Changes to a minibinder against the acetolactate synthase small subunit

The target is the acetolactate synthase small subunit from Laceyella, or possibly one domain of it.

Target sequence: MKQTIKLRVNPKSSALARVMGMYVRRGIDIEHLLVEKEERSDFSTMTITMDCDALKLDQMIRQLSKQIDVIAVQKLSGESH

Starting binder sequence: GYHVDESDFKLRKIYDFTILDLKDKERKVRISVYEEKKSSGTPAFLFKYKQDNPKAKLKEKSVEKIWDYVFAITLGLKGDLLNQ

The predicted pose of the binder on its target:
């Protein structure tokens, strides 16, 4: 199932690279990564499209939310609701 | 909604990385980077990731170093992992 999440990340101390490494640990295949620098902040937005089930996605979101430099994590797609 | 990849005319390929694990050539990674120039002036960067042999699992630390290198070149970020 294709899942898309959006992360707001402080791009200090290799935080973006560490986000990408967390997907490997869980065996999640990433298809696309979109990175945008926010105009009015030092934060970057990572939009990540991956192929995983909803249970793996929920576990990943919990782990991402524990990262100091990950400010927010938001589901954008998947099941309705 | 987002319409990433809806128009190839908005995306320009700016980098094509081929990265090898020196210990295991089966772990080749290709990263293609495209820049979307928006009228707002804040560019977006689309990264397409492909591993040549999906059965050859990469280590988390190796993946971190690959992306740190790619982000340093494409986004201008200071990468702590490459300078260790």
């Amino acid at each position: 199932m294709k899942q898309t999440i959006k992360l707001r990340v402080n791009p200090k101390s290799s935080a973006l690279a560490r986000v990408m490494g967390m997907y490997v640990r869980r065996g999640i295949d990433i298809e696309h990564l979109l990175v945008e620098k926010e105009e009015r902040s030092d934060f970057s937005t990572m939009t990540i499209t991956m192929d995983c089930d909803a249970l793996k996605l929920d576990q990943m979101i919990r782990q991402l939310s524990k990262q100091i430099d990950v400010i927010a994590v938001q589901k954008l797609s998947g099941e309705s609701h | 909604g987002y319409h990433v990849d809806e128009s190839d005319f908005k995306l320009r390929k700016i980098y094509d990385f081929t990265i090898l694990d020196l210990k295991d050539k089966e772990r080749k990674v290709r990263i293609s980077v495209y820049e979307e120039k928006k009228s707002s002036g804040t560019p977006a960067f689309l990264f397409k990731y492909k591993q040549d042999n999906p059965k050859a699992k990469l280590k988390e630390k190796s993946v971190e170093k690959i992306w740190d290198y790619v982000f340093a070149i494409t986004l201008g970020l200071k990468g702590d992992l490459l300078n260790q």

Every structure and outcome described here is predicted by computation, not measured.

1. The first mutant changes the binder by Y2F, F47P, E64N and K78P. Beforehand, strand residue F47 pairs its backbone with target L33 and lies against L33 and V35. Binder Y2 hydrogen-bonds to target K6, E64 meets target R18, and K78 grazes target S14. The mutant scores far below the starting design, and no reliable complex is predicted. Proline lacks the amide hydrogen used in strand pairing, so F47P is a likely culprit, though it is not tested alone.

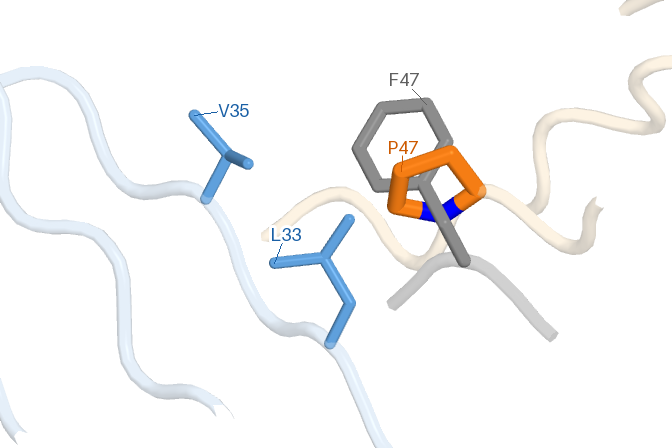
F47P beside target L33 and V35, with the old side chain in gray, the new one in orange and target residues in blue. The close-ups each come from a single predicted structure, whose polar contacts are dashed; the text goes by what most predictions agree on, which may be fewer bonds.

2. Next come Y2F, F45Y, E60Q and D68R. Loop residue Y2 bonds to target K6, and strand residue F45 pairs with target V35. In the binder's helix, E60 forms a salt bridge with target R25, while D68 hydrogen-bonds to target S14 and touches A17. Predicted affinity is about unchanged, so the starting design stays. F2 moves to target L76, Y45 keeps the backbone pairing, Q60 still touches target G21 and R25, and R68 meets target S13 and S14. The lost polar bonds may be dispensable here, or offset by new contacts.

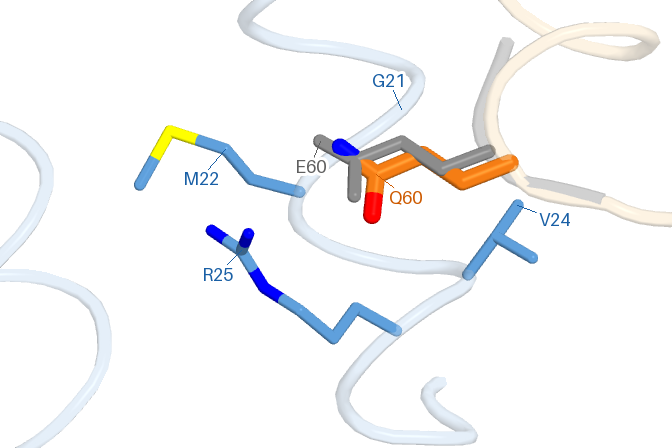
E60Q with target G21, M22, V24 and R25.

3. This mutant combines Y2H, F45W, F47D and G79M. F45 and F47 join the binder's strand to target V35 and L33, while in the loops Y2 bonds to target K6 and G79 skims target S14. The predicted effect is strongly negative, and the binder cannot be placed with confidence. Putting a charged aspartate against hydrophobic target L33 and V35 is plausibly costly, but the other changes may contribute.

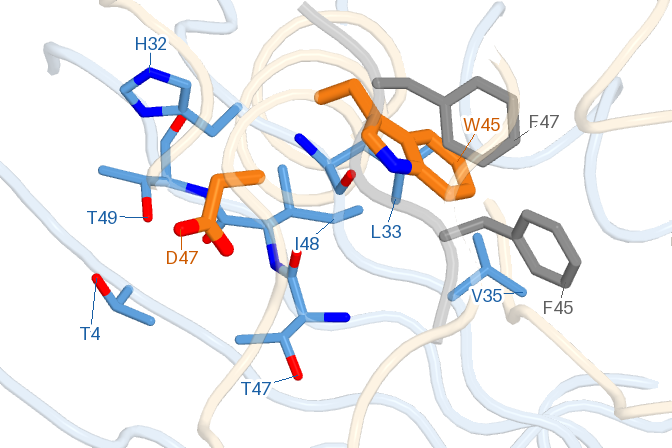
F47D and F45W overlaid on the earlier design's pose, near target residues including H32, L33 and V35.

4. L75I alters a helix residue that rests against target V35. It scores level with the starting design and is not kept. I75 only brushes target L16 and V35, while binder Y49 gains a backbone hydrogen bond with target E31. The exact shape of this hydrophobic side chain seems to matter little.

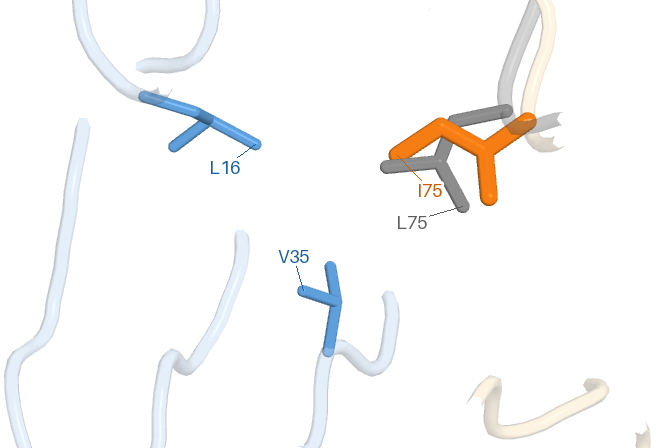
L75I with target L16 and V35.

5. S40L replaces a loop serine in marginal contact with target E39. The predicted effect is neutral, and serine stays. L40 finds no lasting partner, although nearby binder T42 gains a hydrogen bond to the backbone of target K37. A larger hydrophobic group probably offers little without a surface to cover.

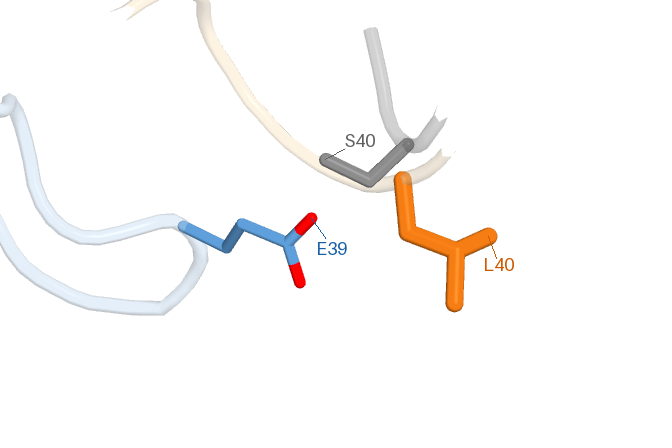
S40L near target E39.

6. A44E, K59R, V63P and L75I come together. Loop residue A44 touches target E36, and K59 grazes target V24. In the helix, V63 lies against target G21 and V24, and L75 against target V35. Predicted affinity is much lower. The binder shifts, E44 sits close to the like charge of target E36, and binder F45 loses its backbone bond to target V35. P63 still reaches target V24, but proline tends to distort helices. Repulsion, distortion or both could explain the loss.

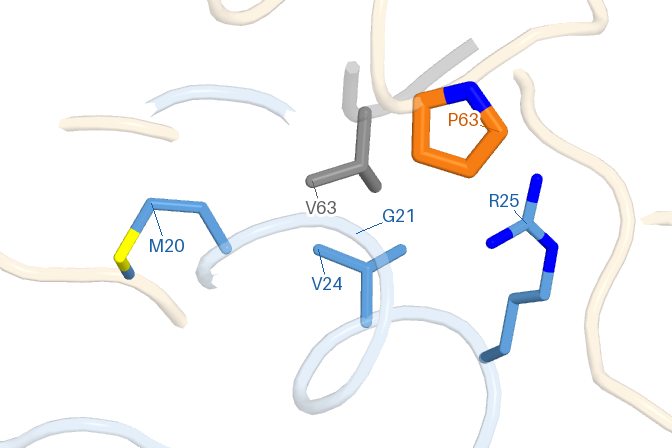
V63P with target M20, G21, V24 and R25.

7. W67G removes a large aromatic side chain from the binder's helix, where it covers target A17, M20 and L33. This single change is expected to hurt greatly. G67 retains only a faint contact with target A17, and the binder shifts, separating its E60 from target G21 and its E64 from target R18. Tryptophan probably anchors the helix on this hydrophobic patch, and glycine may also weaken the helix itself.

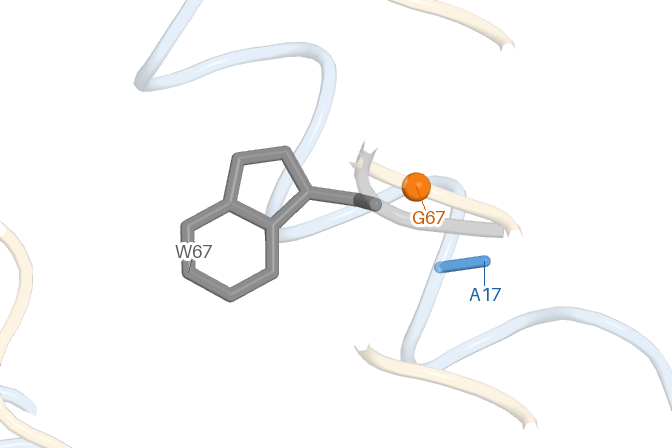
W67G near target A17, with the old binder overlaid on the new pose.

8. One helical turn along, F71H changes a ring that contacts target L16, A17, M20 and L33. The mutant scores about the same as the starting design and is set aside. H71 meets target P11 and L16 as the binder repositions, and binder Y2 gains contact with target T4 and T47. Such gains may compensate for the lost hydrophobic contacts.

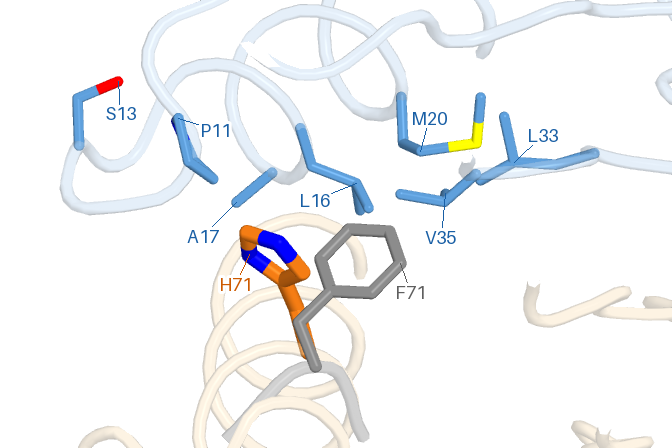
F71H among target residues including P11, L16, A17, M20 and L33.

9. D80S changes a loop residue that touches target S13 and makes a backbone hydrogen bond to target S14. Predicted affinity hardly moves, and the change is not adopted. S80 only skims target S14, which suggests that the aspartate's contacts contribute little overall.

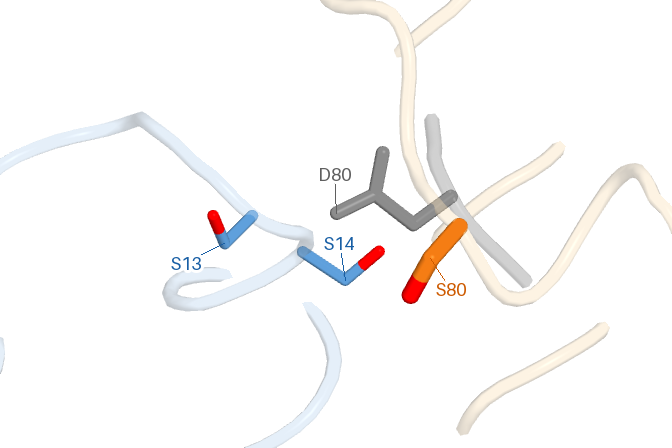
D80S with target S13 and S14.

10. D80A puts a methyl side chain in place of the same aspartate beside target S13 and S14. The change is expected neither to help nor to hurt, leaving the starting design in place. A80 has no persistent target contact, further evidence that this position need not engage the target.

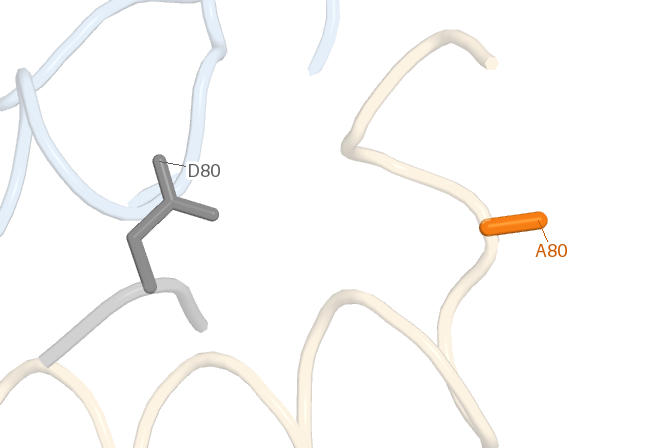
D80A with the old binder overlaid on the new pose and no target residue close enough to draw.

11. K38R, E60R, D68E and F71D are made together. Loop residue K38 forms a salt bridge with target E36, and helix residue E60 forms one with target R25. D68 bonds to target S14, and F71 covers target L16, A17, M20 and L33. The net predicted effect is negligible, and none is retained. The binder shifts, the salt bridges vanish, and R60 sits near the positive charge of target R25. E68 keeps target A17, and D71 keeps only target L16. These losses do not explain the even result, though binder Y2 again gains target T4 and T47 and may compensate.

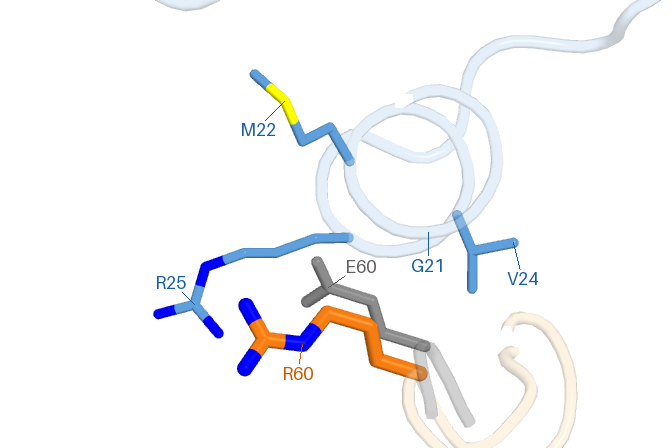
E60R with target G21, M22, V24 and R25.

12. G79S adds a small polar side chain to a loop glycine that grazes target S14. The mutant scores far above the starting design and becomes the best design so far. S79 itself only brushes target S13. Elsewhere, binder Y2 gains target T4 and T47, binder V4 gains target H32, and binder K38 loses its salt bridge. The contacts do not readily explain the gain, since similar ones appear in mutants that do not improve. Serine may restrict a flexible loop to a useful shape.

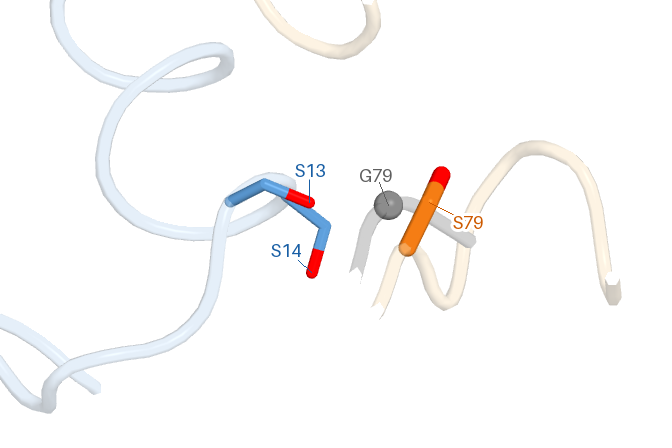
G79S with target S13 and S14.

13. With S79 in place, the changes are F9L, L46H, E60Q and F71H. Strand residues F9 and L46 touch target L34, and L46 also meets target H32. E60 pairs with target R25, and F71 spans target S13, L16, A17, M20 and L33. Predicted affinity is far lower than for the best design so far. H46 adds a hydrogen bond to target H32, but L9 loses contact, Q60 gives up the salt bridge, and H71 moves to target P11 and L16. E60Q and F71H are tolerated in earlier mutants, so the cause may be the strand changes or a stricter fit with S79 present.

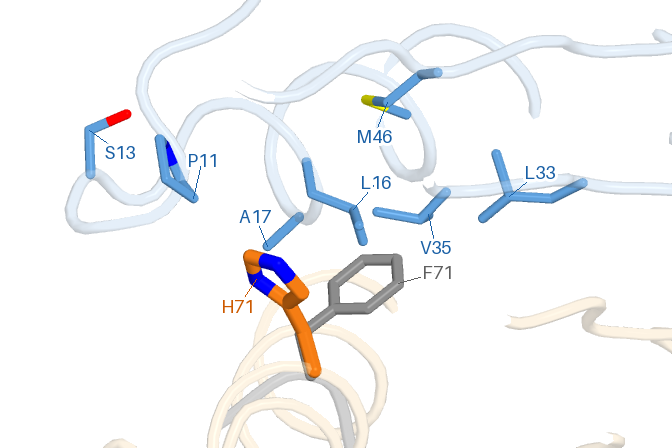
F71H among target residues including P11, L16, A17 and L33.

14. T42P, K57R, L58M and D80K all fall in binder loops. T42 touches target K37, K57 has no stable partner, L58 grazes target V24, and D80 now only skims target S13 and S14. The predicted effect is positive, and this mutant becomes the best design so far. R57 hydrogen-bonds to the backbone of target R25, P42 and M58 keep their predecessors' contacts, and K80 makes no lasting contact. Arginine's new bond is a plausible reason, as is loop stiffening by proline, but neither is isolated.

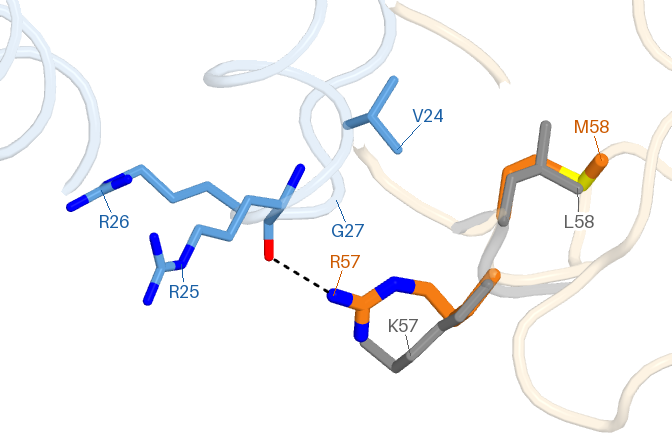
K57R and L58M with target V24, R25, R26 and G27.

15. This mutant carries G1A, F9L, E60S and L75G. Terminal G1 brushes target E79, F9 lies against target L34, E60 bridges to target R25, and L75 meets target V35. It scores far below the best design so far. A1, L9 and G75 all lack steady contacts. S60 hydrogen-bonds to target R25 in place of the salt bridge, and binder R57 loses its bond there, although binder E64 gains a salt bridge to that arginine. Reduced hydrophobic contact and a glycine in the helix are likely contributors.

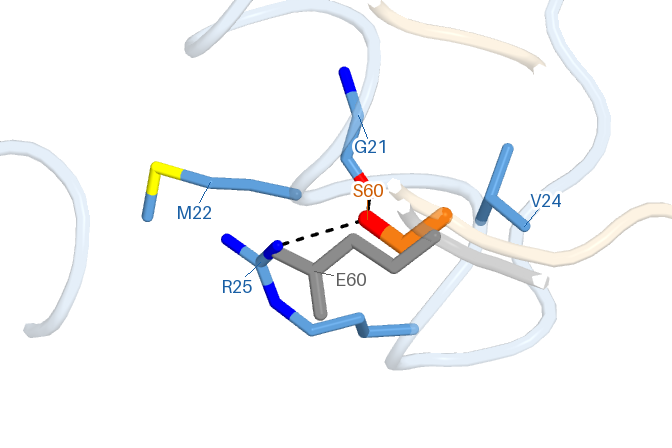
E60S with target G21, M22, V24 and R25.

16. F45N, R57V, E64D and L77P follow. F45 pairs with target V35, R57 bonds to target R25, E64 touches target R18, and loop residue L77 nestles against target P11, K12 and S13. Together they are expected to hurt severely, and no dependable binding arrangement emerges. Valine cannot make arginine's side-chain hydrogen bond, asparagine and aspartate are less suited to the strand and helix, and proline may reshape the loop. Their effects cannot be separated.

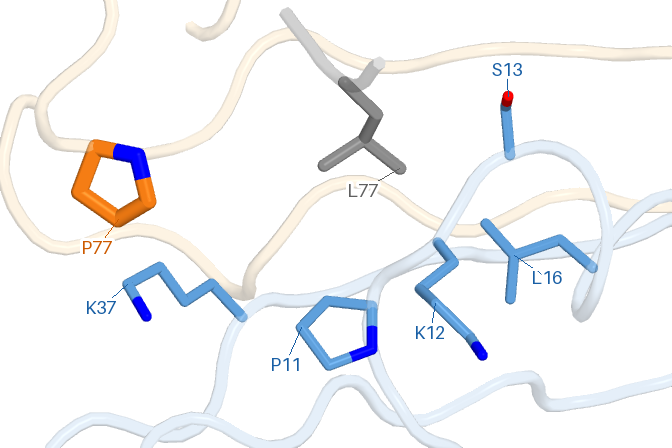
L77P overlaid on the earlier design's pose, near target residues including P11, K12 and S13.

17. F71E alone replaces the helix ring that spans target S13, L16, A17, M20 and L33. Predicted affinity is much lower. E71 hydrogen-bonds to the backbone of target A15, L16 and A17 but no longer reaches target M20 or L33. The new bonds probably fail to repay the lost hydrophobic contact and the cost of taking a charge out of water. Histidine and aspartate are tolerated here in earlier mutants where the binder shifts, so the need for phenylalanine seems to depend on the surrounding design.

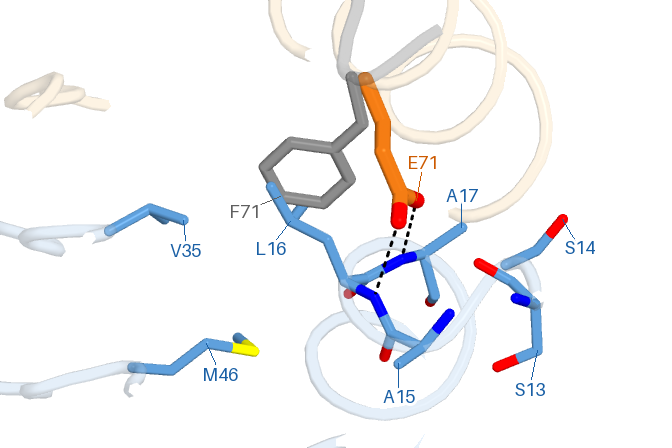
F71E among target residues including S14, A15, L16 and A17.

18. P42K, F45Y, M58L and K78P are combined. P42 touches target K37, F45 pairs with target V35, M58 grazes target V24, and the backbone of loop residue K78 bonds to target S13. The mutant scores below the best design so far and is dropped. Y45 and L58 preserve the old contacts, and P78 adds a bond to the backbone of target S13. However, K42 only skims target K37, binder A44 loses target E36, and binder L46 loses target L34. Removing P42 may loosen the approach to the strand, though the other changes could share the blame.

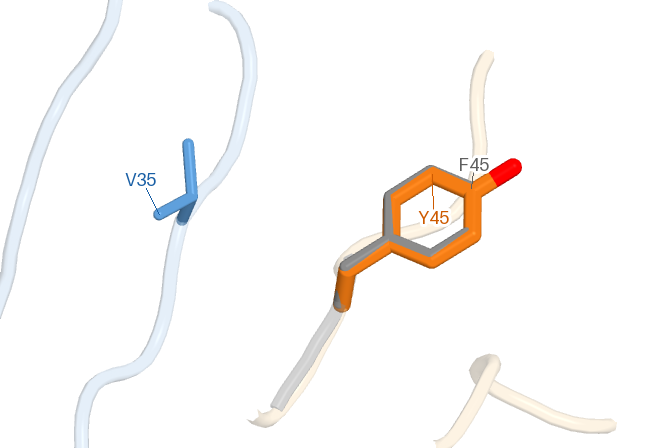
F45Y beside target V35.

The best design overall is mutant 14, which carries G79S together with T42P, K57R, L58M and D80K. Its predicted affinity is far higher than the starting design's, and its interface is modelled with confidence.

Final binder sequence: GYHVDESDFKLRKIYDFTILDLKDKERKVRISVYEEKKSSGPPAFLFKYKQDNPKARMKEKSVEKIWDYVFAITLGLKSKLLNQ

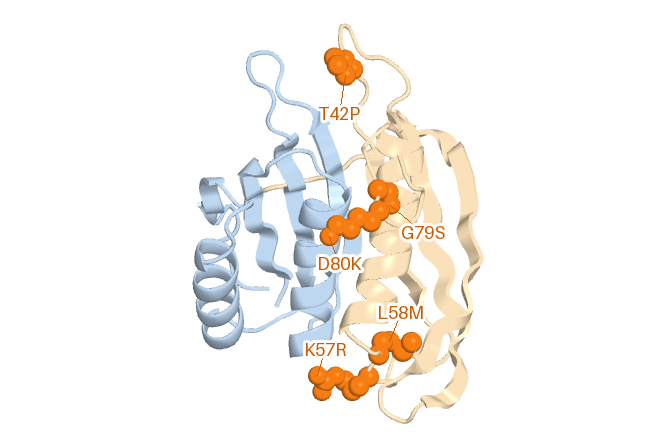
The whole final complex, with the target in pale blue, the binder in pale orange and side chains that differ from the start as orange spheres.

For this target, the predictions favor a binder that pairs a strand with target L33 and V35 and lays a helix over the neighboring hydrophobic patch. Binder F45 and F47 supply the backbone pairing. Position 45 appears to accept tyrosine, while 47 is best left hydrophobic and able to pair. Binder F9 and L46 add hydrophobic cover for target L34. On the helix, large aromatic side chains at 67 and 71 have the clearest support from single changes, covering target A17, M20 and L33, though 71 is more forgiving in the starting design. Position 75 accepts leucine or isoleucine there.

Around this core, the predictions favor serine over glycine at binder position 79, and support P42, R57, M58 and K80 as a group. Binder E60 complements target R25, although its salt bridge is not always needed, and binder Y2 and L77 extend the contact surface. Positions 40 and 80 appear permissive. The predictions argue against stripping the side chain from 67 or putting glutamate at 71. Less directly, they discourage proline or aspartate at 47, proline or glycine within the helix, leucine at 9, and a negative charge beside target E36.